The target is an ABM domain-containing protein from bacteria.

Target sequence: MVLESALLHVKPGHEAAFETAFGQARHIIGAMRGFVSLSLSRCMERGSDYLLLVQWQTLEDHTIGFRQSAEYQRWRALLHHFYDPMPEVLHHTTVLEHV

Starting minibinder sequence: MPSRREMRRILRRMIRRVNRMMHRVDRRLDRVLARLAQVGGGQEEAELQAEFARLMQEEEELWERLQALLAEKRRYSN

Backbone model:
Amino acid sequence: MVLESALLHVKPGHEAAFETAFGQARHIIGAMRGFVSLSLSRCMERGSDYLLLVQWQTLEDHTIGFRQSAEYQRWRALLHHFYDPMPEVLHHTTVLEHV
Amino acid sequence: MPSRREMRRILRRMIRRVNRMMHRVDRRLDRVLARLAQVGGGQEEAELQAEFARLMQEEEELWERLQALLAEKRRYSN
């Protein structure tokens, strides 16, 4: 299991439109091989920043399977124009989870 | 040897340039995909598919460059 993280810098004033577009886009990524779950959280202190967390079965499910897919092109087209700047994307192995 | 502040400034400028290039590639990808949805096949479709493949490779290279620059900039953030 690999946790993808991205701090998204949405253009100020476009937050509602971004959240609507993300609502559509979640079904694209959610149908991908190796997808487990996601969350999108809006930063309370910086209202145009969002934290995207995506659980993947493997790193390659994200970096190769998703990123090189036709489905990624739909994801990119829906979402990337909202970002300024484009986000840093990191991958983590979970060392502790308490549910 | 540049100072930590000068390095952050240089890296910010490089990141901004790569970010602009990525947005330009994204717009070109959108235009190629829209055109591909309209063509009826043949030589024009083949040329558009080749352009799509080139843009996909460019996007991947720019993405990797952006991630490397962001990681480098973080090293100077303290």

All structures and binding effects described here are computed rather than measured, so however plausible they seem, they remain predictions.

## Round 1: D30I, E59K, Q67N

Q: What do D30I, E59K and Q67N together do to the starting binder?

A: Predicted binding is greatly reduced. Originally, the binder's Asp30 and Glu59 form salt bridges with target Arg76 and Arg67, respectively, and its Gln67 hydrogen-bonds to the backbone of target Pro87 and Val89. The variant has no reliable pose. Removing acids near arginines and shortening the amide side chain could each hurt, but their effects cannot be separated. The start remains the working design.

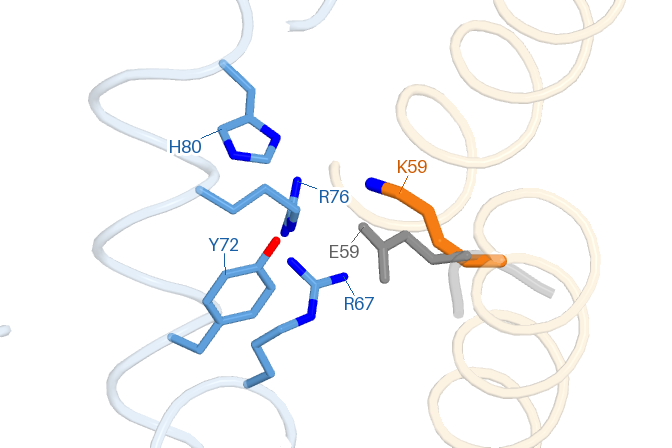
E59K overlaid on the earlier pose, with the old side chain gray, the new one orange, and target Arg67, Tyr72, Arg76 and His80 blue. Throughout, dashed lines are the polar contacts of just the one model drawn; the text goes by what most predictions agree on, which may be fewer bonds.

## Round 2: H23R

Q: How does H23R, in the binder's first helix, fare?

A: By the model, this variant is far less likely to bind. Binder His23 hydrogen-bonds to the backbone of target Tyr83 and rests against target Met86. With arginine, no dependable pose emerges, perhaps because a long, charged chain cannot reproduce the compact ring's fit. Histidine stays.

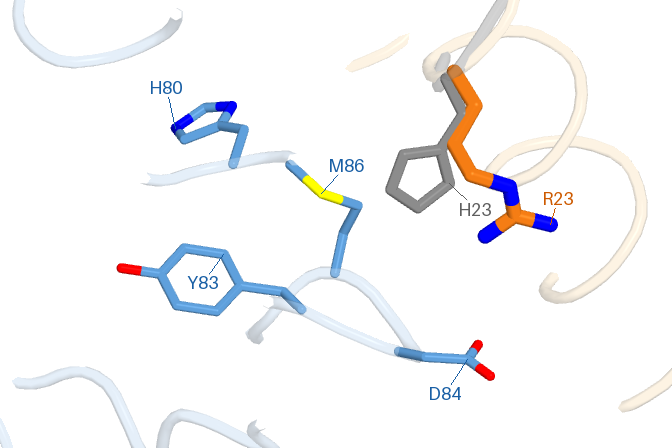
H23R placed on the earlier pose, beside target His80, Tyr83, Asp84 and Met86.

## Round 3: L33D

Q: What follows when L33D puts an acid farther along the first helix?

A: Predicted binding is essentially unchanged. Binder Leu33 lies against target Gln73, whereas aspartate finds no lasting partner. The salt bridge from binder Glu59 to target Arg67 also disappears, suggesting that neither contact is essential. The working design keeps leucine.

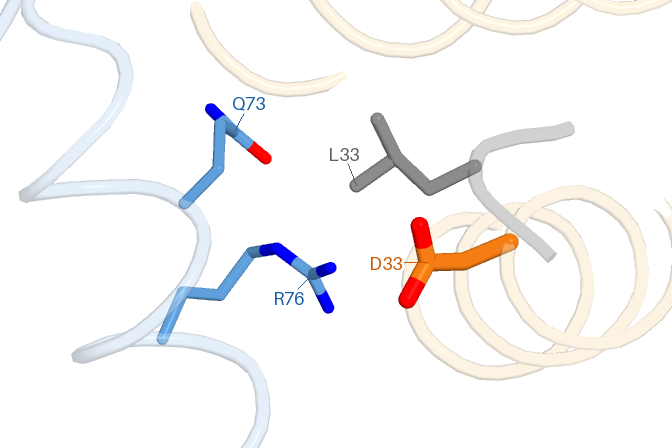
L33D with target Gln73 and Arg76.

## Round 4: Q67R

Q: What is the effect of Q67R in the second helix?

A: It sharply reduces predicted binding. The amide of binder Gln67 can both donate and accept hydrogen bonds, which suits the backbone of target Pro87 and Val89. Arginine's side chain is longer and only donates, which may explain why the variant cannot be placed with confidence. Glutamine is retained.

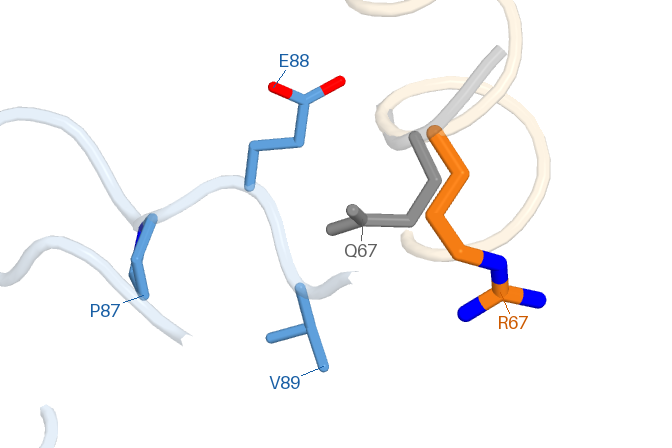
Q67R overlaid on the earlier pose, near target Pro87, Glu88 and Val89.

## Round 5: L70Y

Q: How does the second helix respond to L70Y?

A: Predicted binding is greatly improved. Binder Leu70 touches only target Glu88. Tyrosine preserves that contact, also lies against target Pro87 and hydrogen-bonds to the backbone of target Met86. A broad ring tipped with a hydroxyl seems well suited to a loop offering both a packing surface and accessible backbone. L70Y enters the working design.

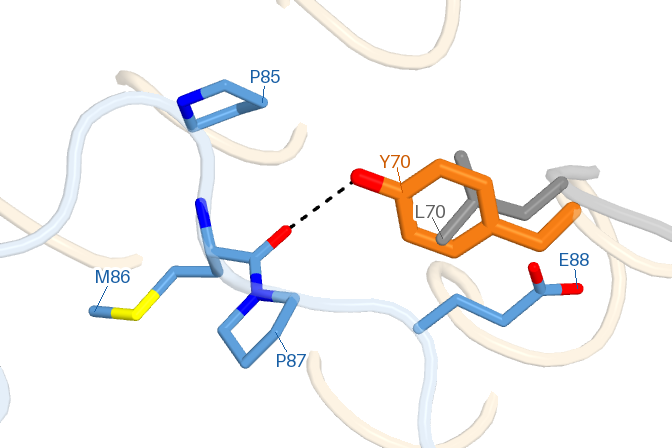
L70Y with target Pro85, Met86, Pro87 and Glu88.

## Round 6: W63L

Q: What happens with W63L, also in the second helix?

A: The model makes binding much less likely. Binder Trp63 sits against target Arg67 and Val89, while the leucine variant lacks a trustworthy pose. Leucine is hydrophobic too, so the missing feature is probably the wide aromatic face, a good partner for arginine. The replacement is dropped.

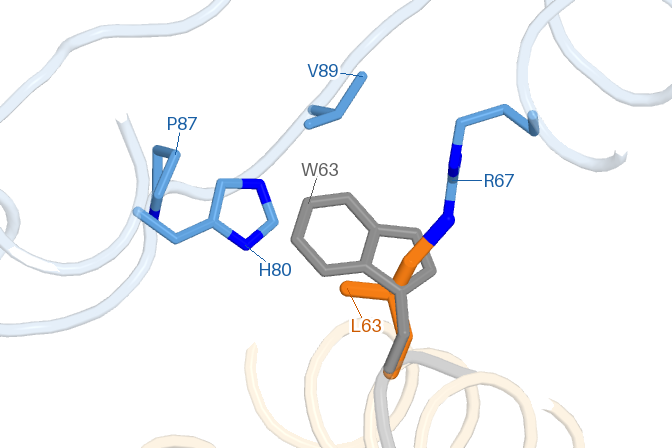
W63L with target Arg67, His80, Pro87 and Val89.

## Round 7: D26K

Q: What comes of reversing a first-helix charge with D26K?

A: Predicted binding is reduced by a wide margin. Binder Asp26 nestles against target Arg76 and forms a salt bridge with it. Lysine yields no convincing pose, plausibly because attraction to that arginine becomes repulsion. Aspartate remains.

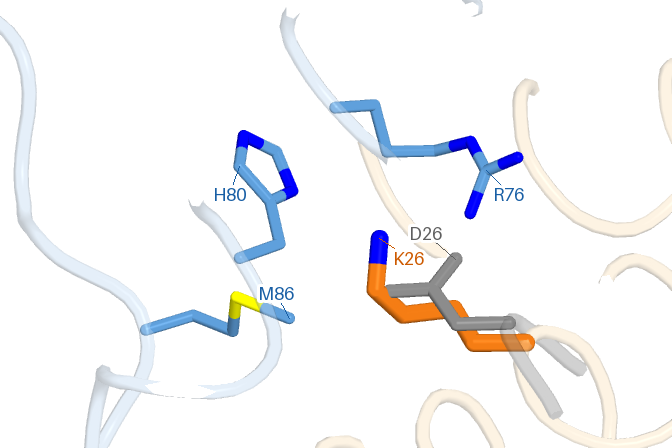
D26K on the earlier pose, with target Arg76, His80 and Met86.

## Round 8: D26K, D30S, E59Y

Q: How does D26K fare alongside D30S and E59Y?

A: This combination is also far less likely to bind, by the model, and its pose is uncertain. Binder Asp26 and Asp30 both pair with target Arg76, and neither lysine nor serine supplies their negative charge. Binder Glu59 only grazes target Arg67, Tyr72 and Arg76 in the working design. D26K alone could account for the loss, so little is learned about its companions. None is kept.

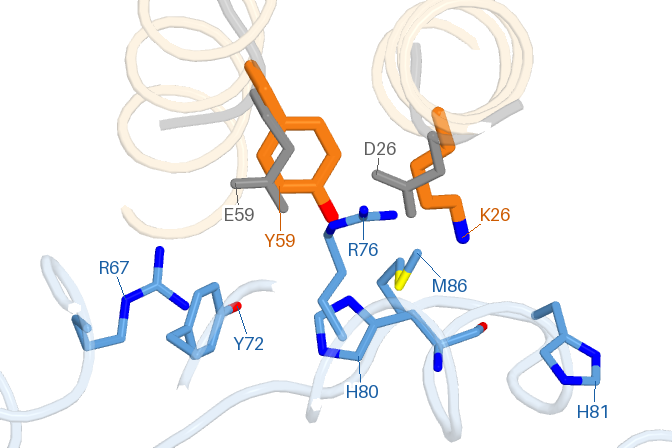
D26K and E59Y on the earlier pose, with target residues including Arg67, Tyr72 and Arg76.

## Round 9: L66G

Q: What does removing a second-helix side chain through L66G do?

A: It leaves predicted binding about the same. Binder Leu66 presses on target Met86, which glycine hardly reaches, and the pose shifts. Binder His23 trades its contacts with target Tyr83 and Met86 for packing and hydrogen bonding with target Asp84. Binder Asp26 loses its packing against target Arg76 but gains a salt bridge to target Lys11. These gains may offset the losses. Leucine stays in the working design.

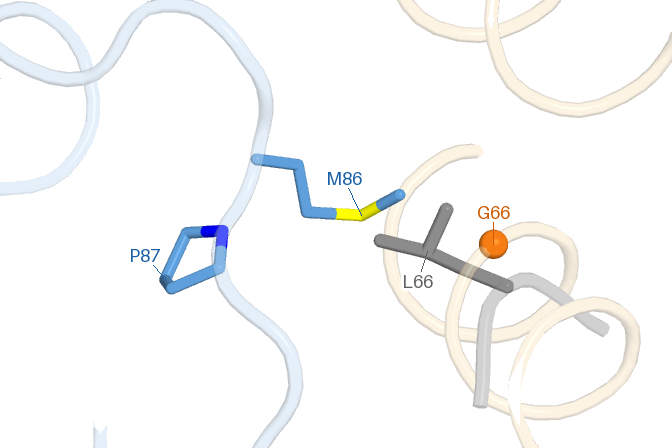
L66G with target Met86 and Pro87.

## Round 10: H23N, E60D, R74K

Q: What is the combined effect of H23N, E60D and R74K?

A: Predicted binding is strongly reduced. In the working design, binder His23 engages target Tyr83 and Met86, while binder Glu60 and Arg74 form salt bridges with target Arg67 and Glu88, respectively. The variant keeps its charges but has no reliable pose. Each new side chain is shorter, so reach or shape may matter, though no single replacement can be blamed. All are set aside.

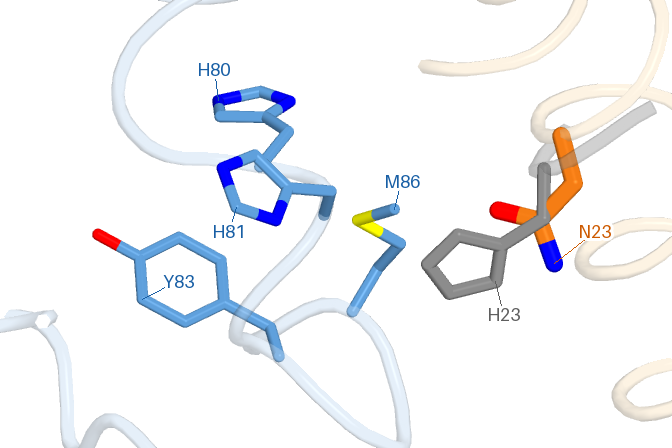
H23N with target His80, His81, Tyr83 and Met86.

## Round 11: M56A

Q: How does M56A, in the second helix, compare with the working design?

A: By the model, it is more likely to bind. Binder Met56 only brushes target Gln73 at this stage, and alanine does the same, so the contacts do not explain the gain. Alanine's strong preference for helices is one possible reason. M56A is carried forward with L70Y.

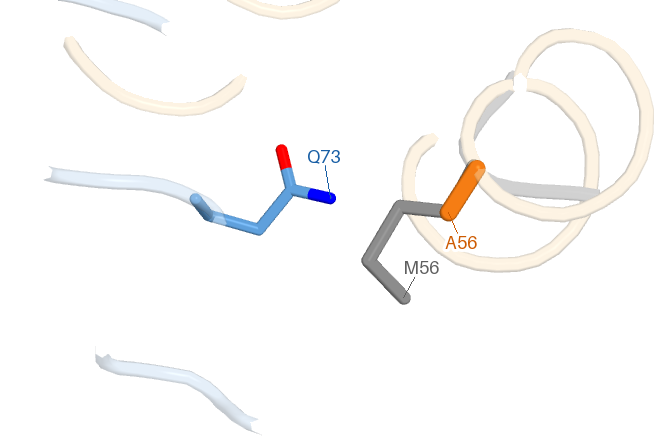
M56A with target Gln73.

## Round 12: N19I, H23V, Q67W

Q: What results from the more hydrophobic set N19I, H23V and Q67W?

A: A large reduction in predicted binding results. Binder Asn19 touches target Pro85 and hydrogen-bonds to the backbone of target Met86, while binder His23 and Gln67 bond to the backbone of the same loop. The variant cannot be confidently positioned. Isoleucine and valine lack polar side-chain groups and tryptophan is bulky, so disrupted hydrogen bonding is a reasonable guess for the set. The working design stands.

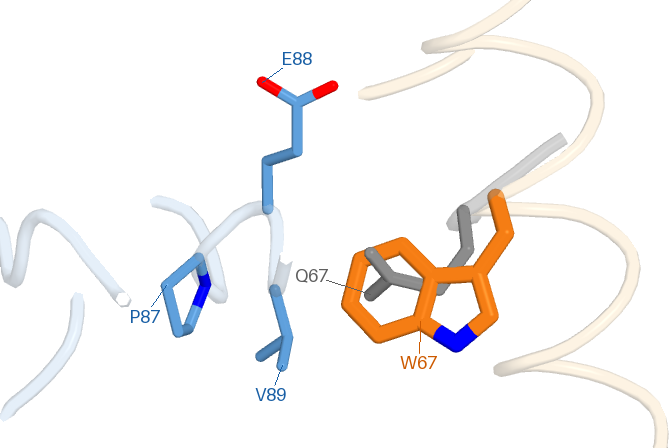
Q67W superimposed on the earlier pose, with target Pro87, Glu88 and Val89.

## Round 13: L29M

Q: Where does L29M, in the first helix, leave the design?

A: Predicted binding is practically unchanged. Binder Leu29 leans on target Arg76, and so does methionine. Either nonpolar chain appears able to cover the arginine's hydrocarbon stem. Leucine is kept.

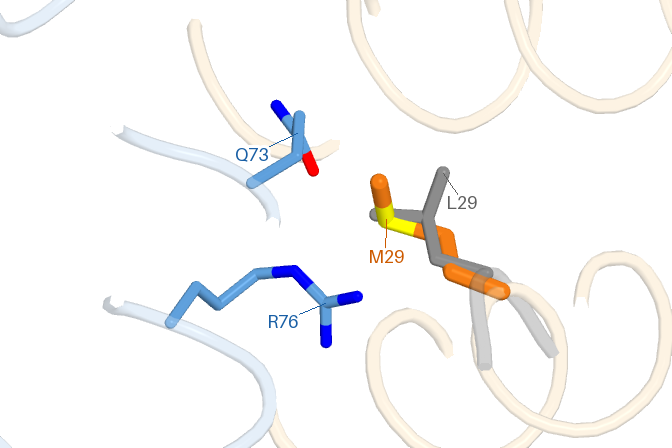
L29M with target Gln73 and Arg76.

## Round 14: Y70I

Q: What happens when Y70I exchanges a ring for a branched chain?

A: Binding becomes far less likely in the model. Isoleucine still touches target Glu88, but lacks binder Tyr70's packing against target Pro87 and its hydrogen bond to the backbone of target Met86. Binder Met22 also loses contact with that methionine. Isoleucine thus resembles the original leucine, supporting the idea that tyrosine's reach and hydroxyl matter. Tyrosine stays.

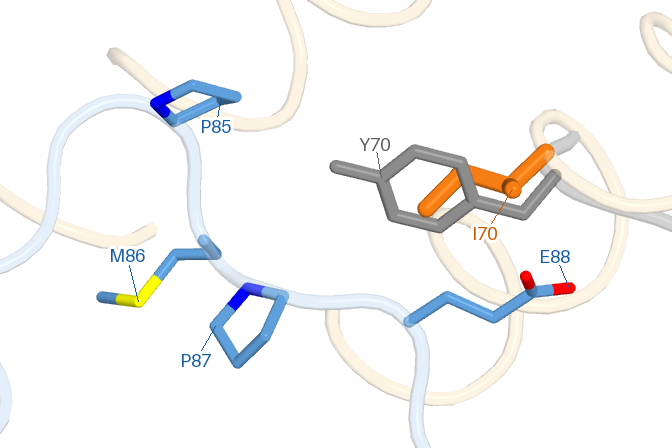
Y70I with target Pro85, Met86, Pro87 and Glu88.

## Round 15: M22K, D26S, L66R

Q: How do M22K, D26S and L66R perform together?

A: They greatly reduce predicted binding, leaving no dependable pose. Binder Met22 and Leu66 both rest on target Met86, and binder Asp26 pairs with target Arg76. The replacements put positive charges beside a nonpolar side chain and remove an acid from beside the arginine. Either change could be responsible, and tolerance of glycine at binder position 66 need not extend to arginine. None is adopted.

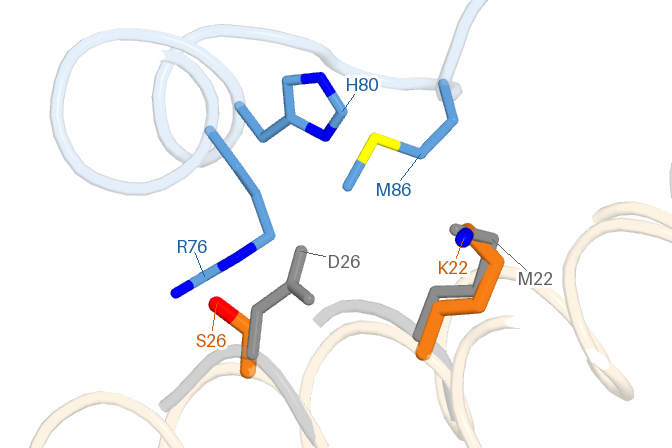
D26S and M22K on the earlier pose, with target Arg76, His80 and Met86.

## Round 16: N19T, W63Y, R74N

Q: What do N19T, W63Y and R74N do as a group?

A: Predicted binding is improved. Binder Thr19 preserves asparagine's contact with target Pro85 and its hydrogen bond to the backbone of target Met86, and adds packing against that methionine. Binder Tyr63, like tryptophan, covers target Arg67 and Val89. Binder Asn74 hydrogen-bonds to target Glu88 in place of arginine's packing and salt bridge. Elsewhere, binder Ile15 now meets target Pro85, and binder Gln67 meets target Glu88. A closer fit along the loop may explain the gain, though no replacement can be credited alone. All three join the working design.

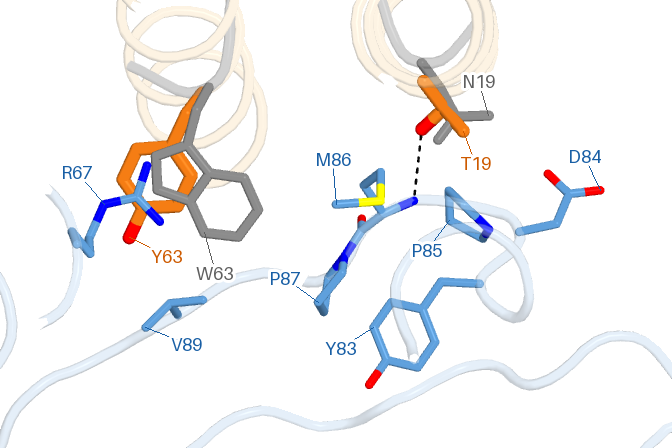
N19T and W63Y with target residues including Arg67, Pro85, Met86 and Val89.

## Round 17: N74Y

Q: What is the effect of N74Y, near the end of the second helix?

A: The variant is about as likely to bind, by the model. Binder Asn74's hydrogen bond to target Glu88 is lost, and tyrosine makes no persistent contact, while binder His23 gains packing against target His81. The lost bond appears to contribute little. Asparagine remains.

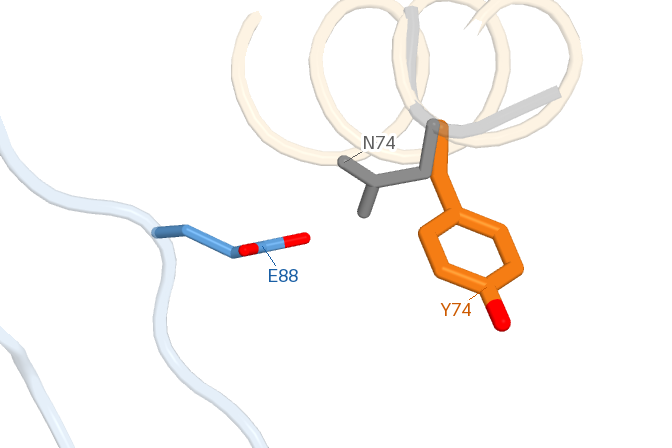
N74Y with target Glu88.

## Round 18: T19V, D26W, L33H

Q: How does the first helix respond to T19V, D26W and L33H?

A: Predicted binding is steeply reduced, and no clear pose emerges. Valine lacks the hydroxyl with which binder Thr19 can bond to the backbone of target Met86. Tryptophan puts uncharged bulk where binder Asp26 pairs with target Arg76. These seem likelier causes than disturbing binder Leu33's contact with target Gln73, given the tolerance of L33D, but the round does not separate them. The set is discarded.

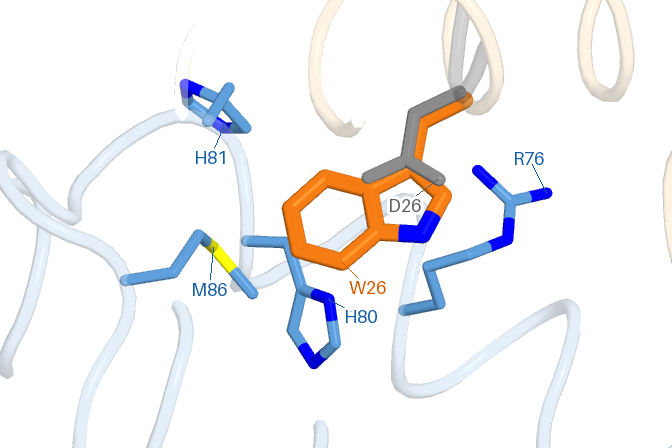
D26W on the earlier pose, with target Arg76, His80, His81 and Met86.

## Round 19: N74V

Q: What follows from introducing a small nonpolar side chain with N74V?

A: Predicted binding stays roughly level. Valine gives up binder Asn74's hydrogen bond to target Glu88 and forms no stable contact of its own, again suggesting a permissive position. The working design keeps asparagine.

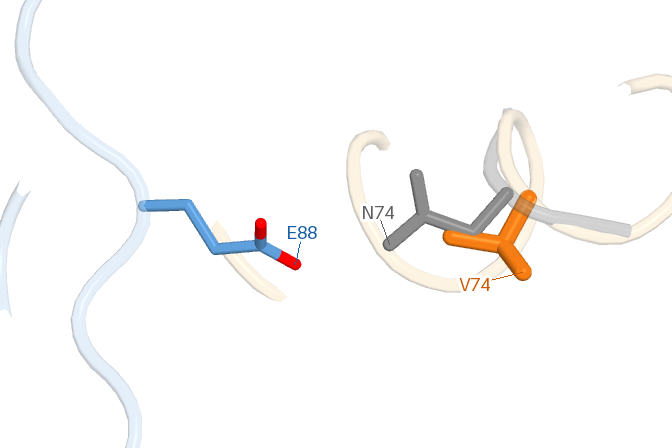
N74V with target Glu88.

## The resulting design

The best design overall carries N19T, M56A, W63Y, L70Y and R74N. Its predicted binding is greatly improved over the start, and its interface is modelled with confidence.

Final sequence: MPSRREMRRILRRMIRRVTRMMHRVDRRLDRVLARLAQVGGGQEEAELQAEFARLAQEEEELYERLQALYAEKNRYSN

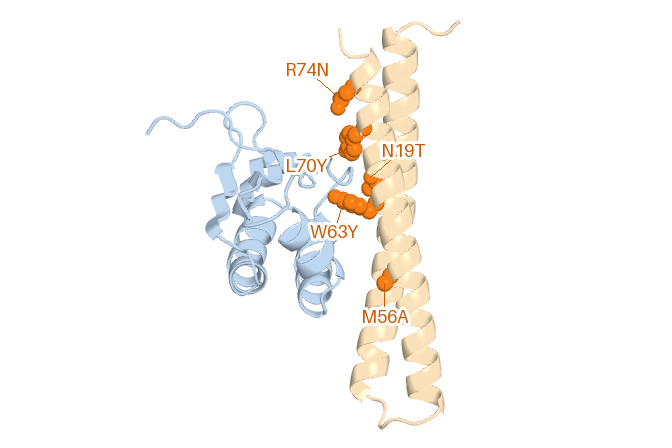
The whole final complex, with the target pale blue, the binder pale orange and the side chains that differ from the start as orange spheres.

## What this target wants

The predictions favor a binder that hydrogen-bonds to the backbone of the target loop from Tyr83 to Val89 while packing around its side chains. Binder Thr19, His23, Gln67 and Tyr70 supply those bonds, and binder Ile15, Met22 and Leu66 give nonpolar cover to target Pro85 and Met86. Single replacements support histidine at binder position 23, glutamine at 67 and, most clearly, tyrosine at 70.

At the target's helical arginines, the predictions favor acids and packing surfaces. Binder Asp26 and Asp30 pair with target Arg76, with leucine or methionine at binder position 29 alongside. Binder Glu59 and Glu60 face target Arg67, which an aromatic ring at binder position 63 covers. Among these acids, only Asp26 is tested alone. Alanine is preferred to methionine at binder position 56, while positions 33 and 74 allow variety and 66 tolerates glycine.

The changes to avoid in the binder, by the model, are lysine at 26, arginine at 23 or 67, and a branched aliphatic chain in place of the ring at 63 or 70. The grouped replacements also caution, less conclusively, against removing the polar group at 19 or placing positive charge beside target Met86.